# Shaping a nanobody interface against a Protein Smg homolog

The target is the Protein Smg homolog from Neisseriaceae.

Target sequence: MRNVVAFLLEHFADVRDIPQPQDLGEMLEDAGFEYDDISDALTCVHLLDELPEINQSSLHRQQPALRVYHIEELEILSTEIRGLLHFLEHSGTINAMQREYIIHALMHLPYDNITLENAKVLALLVLWAHRSELPVLIGDELMSVLHGKSTMQ

Starting nanobody, numbered sequentially like the target: QVQLQESGGGVVGPGGSLRLACAFSGRGSSKVPMAWFRQTPGEERDFVAAISSDGDETSYGDFVEGRFTITRDNAKNTVNLQMNFLKPEDTADYYCAALFNFRSPDLISYWGQGTQVTVSS

Co-folded model of the target and the binder:
């Protein structure tokens, strides 16, 4: 899905400019993207509208805190993925709502695609979709993922 | 492009059975989740059933109440809906659909043409 997300961020200035899923799927297929990559990316874009609600009635939890993971999340999300999310949130790069989006979207991917690379791709996607500011050093690291950091090894 | 063709619709008495079939073809079609929806005139399409790409997971709408069974045969590129104990309320156009993701059945990539099911006394 990395390649499809990179294409979306390159070709659209705003998430609201992205076509409806059926039209977008046809366009990406015509552009030569693999159906599995299209399906994963479009699922993650679709889930942007389903962001987890933060329960404001739990007022004592509005301050940054360690995220407690459920047993299913611990089985699926690696220590590296959880470490990334902790780092991004405590550096101020993402907020709690954006963290919950990334977790939710990862849980919709095939097990083999629940990777540190895809967690970084989803962080870029949600930050782009929300027009959030991106610190230069973190931005360069995340953007290198979209351009195939693995090819630098 | 995925192509979907439904068949097996028809007229049956209350308590009867029908088996709908959906033939699917095209690039990547054997690896996609599939679903059935139904629509009565003037209403939105209702979710009936979904099946994962490998066939290991299934999901059903509440109104099914154990009466319908979705299955797939990836070697023949077919998805089937076995409908038992049919009621007049089951009268509708039935649509096969390809999904982007089994867990998001509202995210449709392709629709079939539909096949009519009529349950009449």

All structures and outcomes here are computed, with effects judged from interface scores rather than experiments.

## CDR1 and its neighbouring loops

The first design carries V32F/R103L and is far inferior by the score to its parent, the starting nanobody. In the parent, Val32 of CDR1 rests against target Tyr35, while Arg103 of CDR3 only grazes target His108. The variant has no reliable predicted pose, so its contacts cannot show whether the added ring or the lost charge matters.

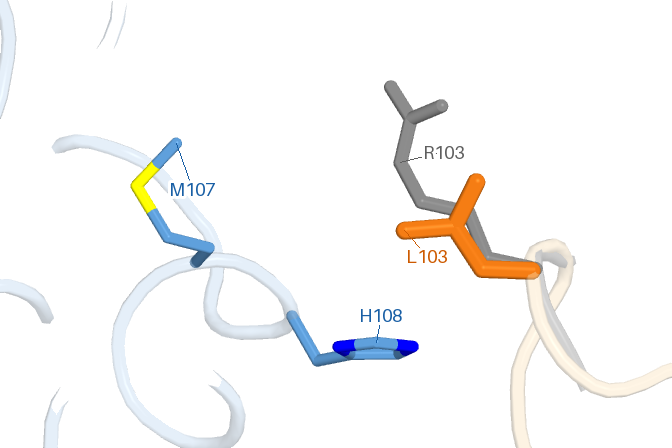
R103L overlaid on the parent's pose, with the old side chain in gray, the new one in orange, and target Met107 and His108 in blue. The close-ups each come from a single predicted structure, whose polar contacts are dashed; a bond that most other predictions lack is treated as absent in the text.

R27H/I108L also scores far below the parent. Binder Arg27 in CDR1 brushes target Glu29, and Ile108 in CDR3 hydrogen-bonds through its backbone to target Gln22. Leucine could keep that bond, whereas histidine may weaken an attraction to the glutamate, but the variant's placement is too uncertain to tell.

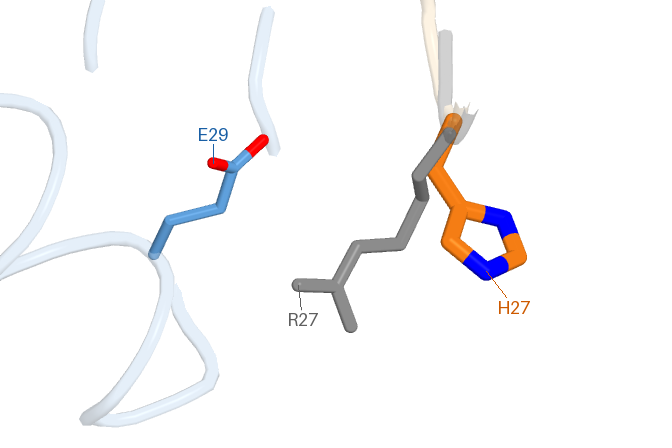
R27H superimposed on the parent's pose, beside target Glu29.

With V32F/S53G, the design is again far inferior by the score. Binder Ser53 in CDR2 has no lasting target contact, though glycine could loosen its loop, and phenylalanine needs more room than valine beside target Tyr35. No dependable pose emerges to separate these possibilities.

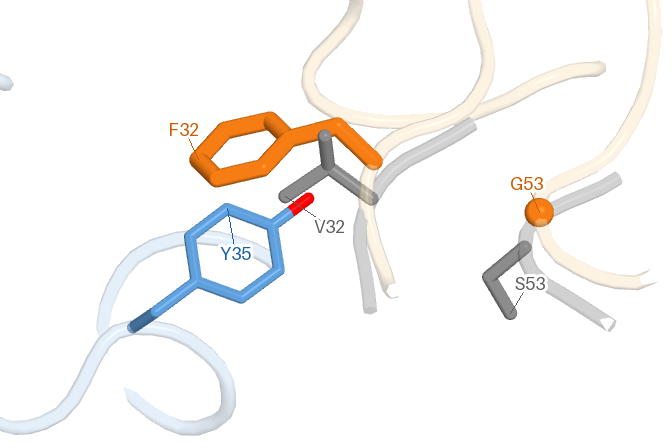
V32F/S53G with target Tyr35.

## CDR3 and the target's helices

R27K/F100L gives a much inferior score. The parent's Phe100, in CDR3, lies against target Pro21, Ser39 and Leu42, a largely nonpolar patch, and the variant cannot be placed with confidence. Since lysine preserves the charge at position 27, losing the aromatic ring seems the likelier cause, although it is not tested alone.

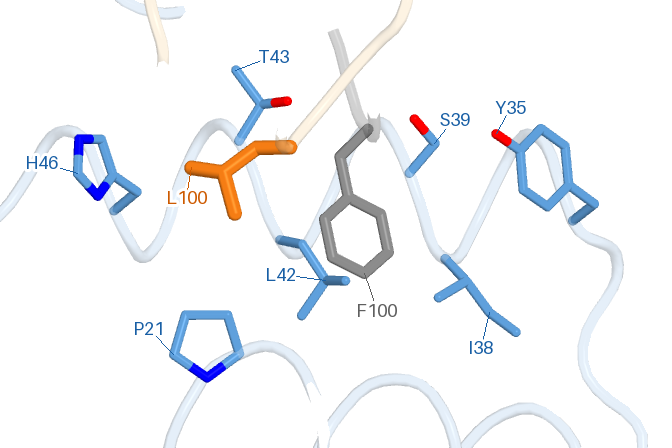
F100L among target Pro21, Tyr35, Ile38, Ser39, Leu42, Thr43 and His46.

The score ranks R27Y/N101T as far inferior too. Binder Asn101 sits against target Thr43 and hydrogen-bonds to the backbone of target His108. The shorter, branched threonine might not reach that backbone, and tyrosine removes a positive charge near target Glu29. Without a settled pose, both ideas remain inferences.

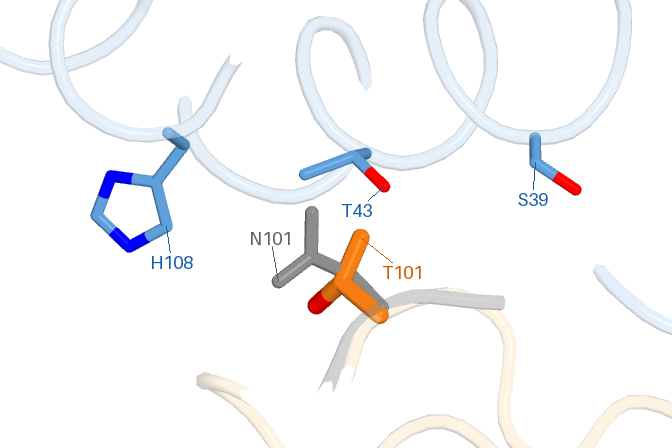
N101T laid onto the parent's pose, with target Ser39, Thr43 and His108.

V32I/S109A is inferior by the score, though less severely. Binder Ile32 leans on target Tyr35 as valine does, but Ala109 in CDR3 loses serine's hydrogen bond to that tyrosine and only skims it and target Gln22. Elsewhere, the backbone of binder Leu99 gains a hydrogen bond to Tyr35, and binder Asp106 no longer sits near the like charge of target Glu50. These apparent gains do not rescue the design, perhaps because the missing hydroxyl costs more.

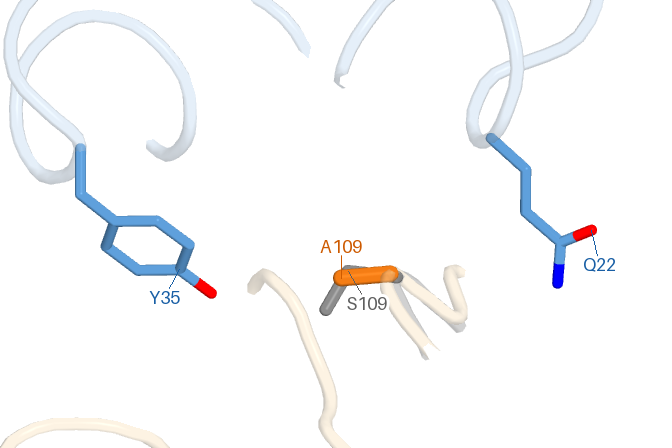
S109A with target Gln22 and Tyr35.

Pairing V32L/S104R makes the design far inferior by the score. Binder Ser104 in CDR3 lightly touches target Thr43 and His108. A long, charged arginine may fit poorly there, and leucine changes the shape presented to target Tyr35, but there is no trustworthy pose in which to check either.

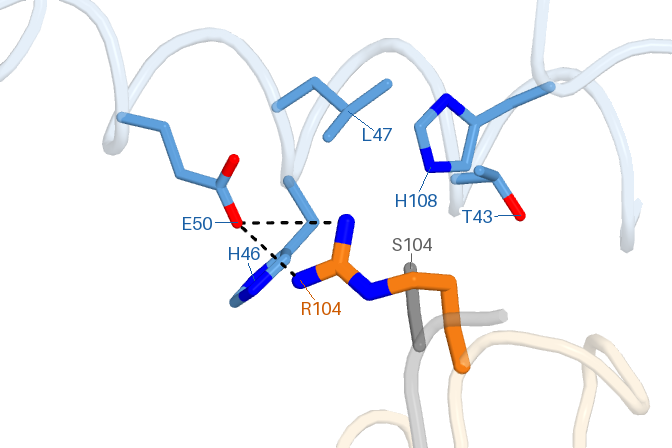
S104R with target Thr43, His46, Leu47, Glu50 and His108.

## Around target Ser39 and Thr43

F100W/S109G is inferior to the parent by the score. Tryptophan enlarges the ring facing target Pro21, Ser39 and Leu42, while glycine removes the hydroxyl that bonds to target Tyr35 and makes the backbone more flexible. The resulting pose is uncertain, and neither replacement can be blamed individually.

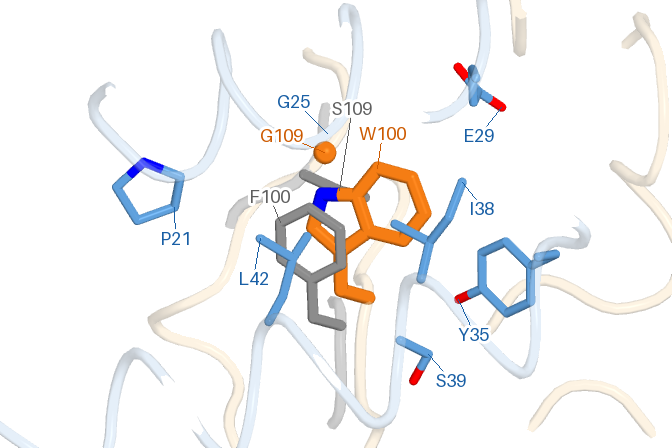
F100W/S109G with target Pro21, Gly25, Glu29, Tyr35, Ile38, Ser39 and Leu42.

For V32M/N101Y, the score is far inferior. Methionine puts a longer, flexible chain beside target Tyr35, and a bulky ring replaces the small amide that bonds to the backbone of target His108. Losing that compact polar contact is a plausible cost, though the new contacts are unresolved.

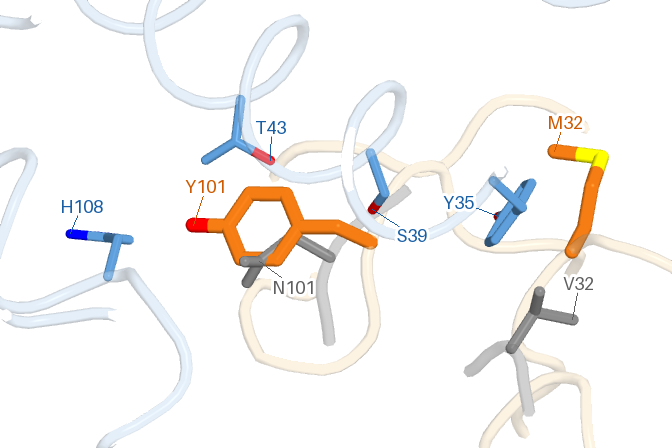
V32M/N101Y with target Tyr35, Ser39, Thr43 and His108.

V32Y/F100I likewise falls far below the parent's score. It adds a ring in CDR1, by target Tyr35, and removes one from CDR3, by target Leu42. No convincing pose results, which suggests that the first ring cannot stand in for the second.

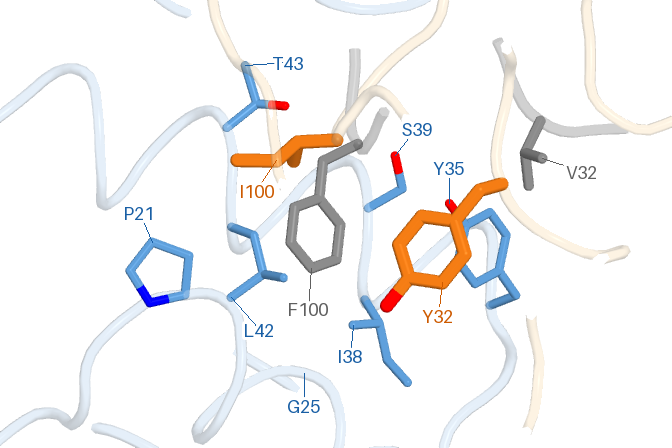
V32Y/F100I with target Pro21, Gly25, Tyr35, Ile38, Ser39, Leu42 and Thr43.

The design with V32I/F100T is far inferior by the score. It has no well-defined pose, whereas the earlier design containing Ile32 keeps its contact with target Tyr35. Suspicion therefore falls on threonine, which offers much less nonpolar surface than phenylalanine to target Pro21 and Leu42.

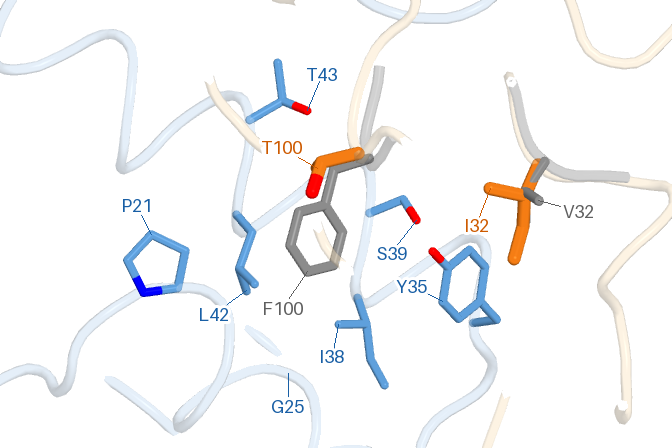
V32I/F100T overlaid on the parent's pose, with target Pro21, Gly25, Tyr35, Ile38, Ser39, Leu42 and Thr43.

F100T/S104H proves far inferior by the score as well, so the starting nanobody remains the parent. Whether binder His104 suits target Thr43 and His108 is unclear, because the complex is not reliably modelled. Every design lacking an aromatic ring at binder position 100 has dropped steeply, whatever its second replacement, which points to that ring as an anchor.

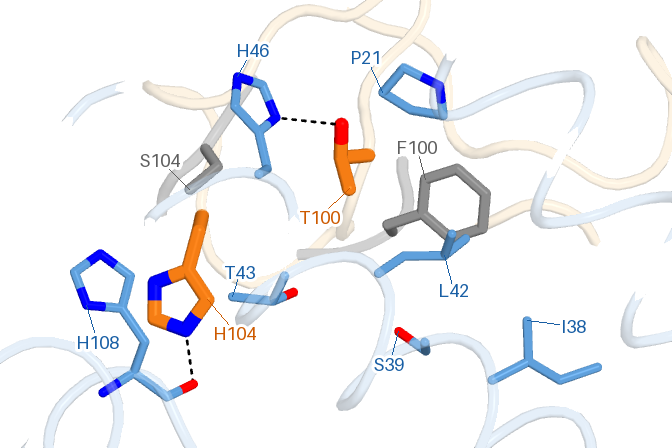
F100T/S104H with target Pro21, Ile38, Ser39, Leu42, Thr43, His46 and His108.

F100W/S104L is superior by the score and becomes the parent. Binder Trp100 gives up target Pro21 but keeps Ser39 and Leu42, extends to Gly25, Glu29, Tyr35 and Ile38, and hydrogen-bonds through its own backbone to Ser39. Binder Leu104 settles against target Thr43, His46 and Leu47, where serine made only glancing contact. Nearby, binder Asn101 trades packing against Thr43 for a hydrogen bond to it, and binder Leu107 gains contact with target Leu42.

Both larger side chains appear to cover more of the helical surface. Because tryptophan is also present in the inferior F100W/S109G design, its value may depend on gaining Leu104 or keeping Ser109, and the credit belongs to the pair of replacements.

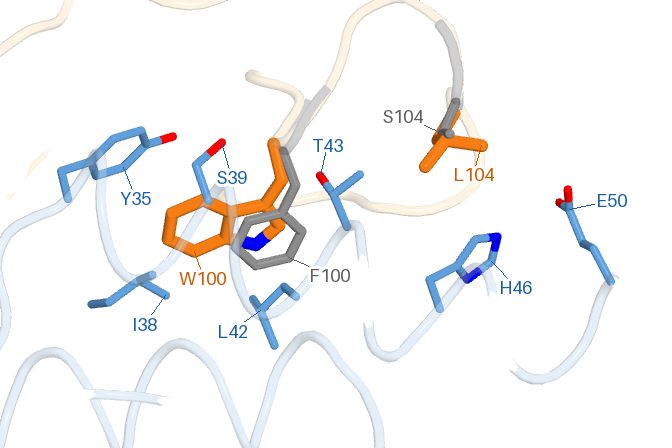
F100W/S104L with target Tyr35, Ile38, Ser39, Leu42, Thr43, His46 and Glu50.

On this parent, L104F/I108V is about level by the score and is not carried forward. Binder Phe104 keeps leucine's contacts and adds target His108, while Val108, like the parent's isoleucine, merely grazes target Gln22. The backbone of binder Leu99 gains a hydrogen bond to target Tyr35, but binder Asn101 loses its bond to the His108 backbone. The gains and losses may cancel.

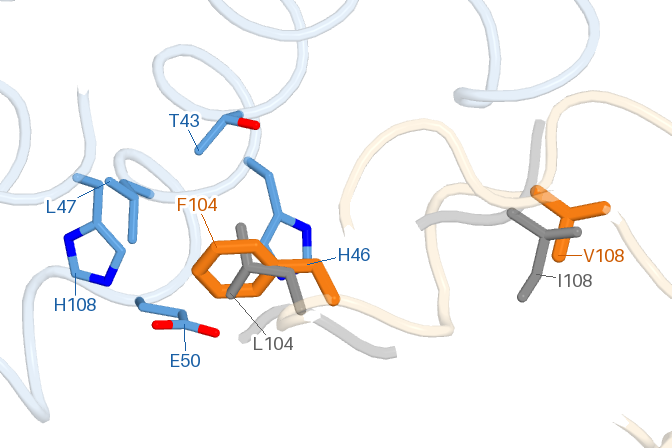
L104F/I108V with target Thr43, His46, Leu47, Glu50 and His108.

## CDR1 at target Tyr35

With G28S/V32F, the design is superior to the parent by the score, and both replacements are kept. Binder position 28 makes no persistent target contact as either glycine or serine. Phe32 lies against target Tyr35 as valine did, and neighbouring binder Lys31 now both packs against that tyrosine and hydrogen-bonds to it through the lysine's backbone.

V32F also appears in two far inferior designs, so its effect seems to depend on context. The altered CDR3 may hold the nanobody in a pose that accommodates the ring, or Ser28 may shape CDR1; neither replacement is isolated.

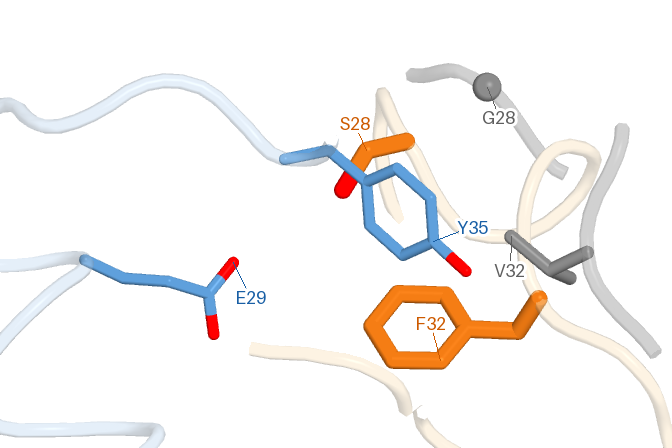
G28S/V32F with target Glu29 and Tyr35.

## The whole interface

The best design carries G28S/V32F/F100W/S104L. It is far superior to the start by the score, and its interface is predicted with confidence.

Final sequence: QVQLQESGGGVVGPGGSLRLACAFSGRSSSKFPMAWFRQTPGEERDFVAAISSDGDETSYGDFVEGRFTITRDNAKNTVNLQMNFLKPEDTADYYCAALWNFRLPDLISYWGQGTQVTVSS

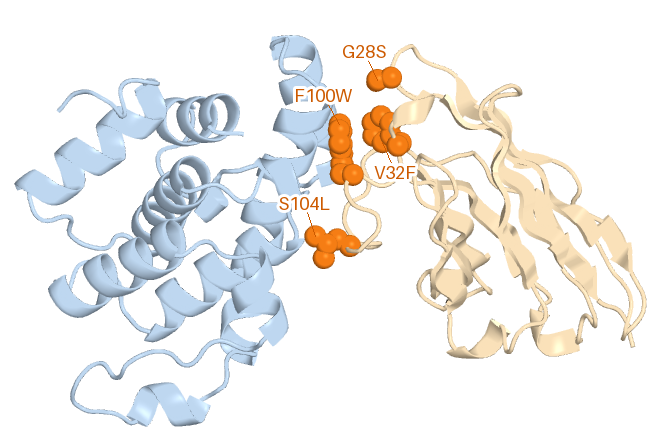
The final complex, with the target in pale blue, the binder in pale orange and the G28S/V32F/F100W/S104L side chains as orange spheres.

The predictions favor a binder whose CDR3 covers the target's helices. At binder position 100 they prefer a large aromatic, with tryptophan spanning target Gly25, Glu29, Tyr35, Ile38, Ser39 and Leu42. Its partner is a hydrophobic side chain at 104 against target Thr43, His46 and Leu47, where leucine and phenylalanine appear comparable. Binder Leu107 adds packing against target Pro21, Leu42 and His46. In CDR1, Lys31 and Phe32 engage target Tyr35, although the phenylalanine is favored only in the design that also has Ser28, Trp100 and Leu104.

Polar side chains complete the modelled interface. Binder Asn101 hydrogen-bonds to target Thr43 and the His108 backbone, Arg103 to the backbone of target Met107, Ser109 now to the backbone of target Pro21, and Tyr110 to target Glu29.

The clearest thing to avoid is a nonaromatic residue at binder position 100. Designs that replace binder Arg27, Asn101, Arg103 or Ser109, or put arginine or histidine at 104, also fare worse, though always alongside a second replacement. Overall, the predictions favor broader hydrophobic packing at 100 and 104 with the surrounding hydrogen-bonding residues left in place.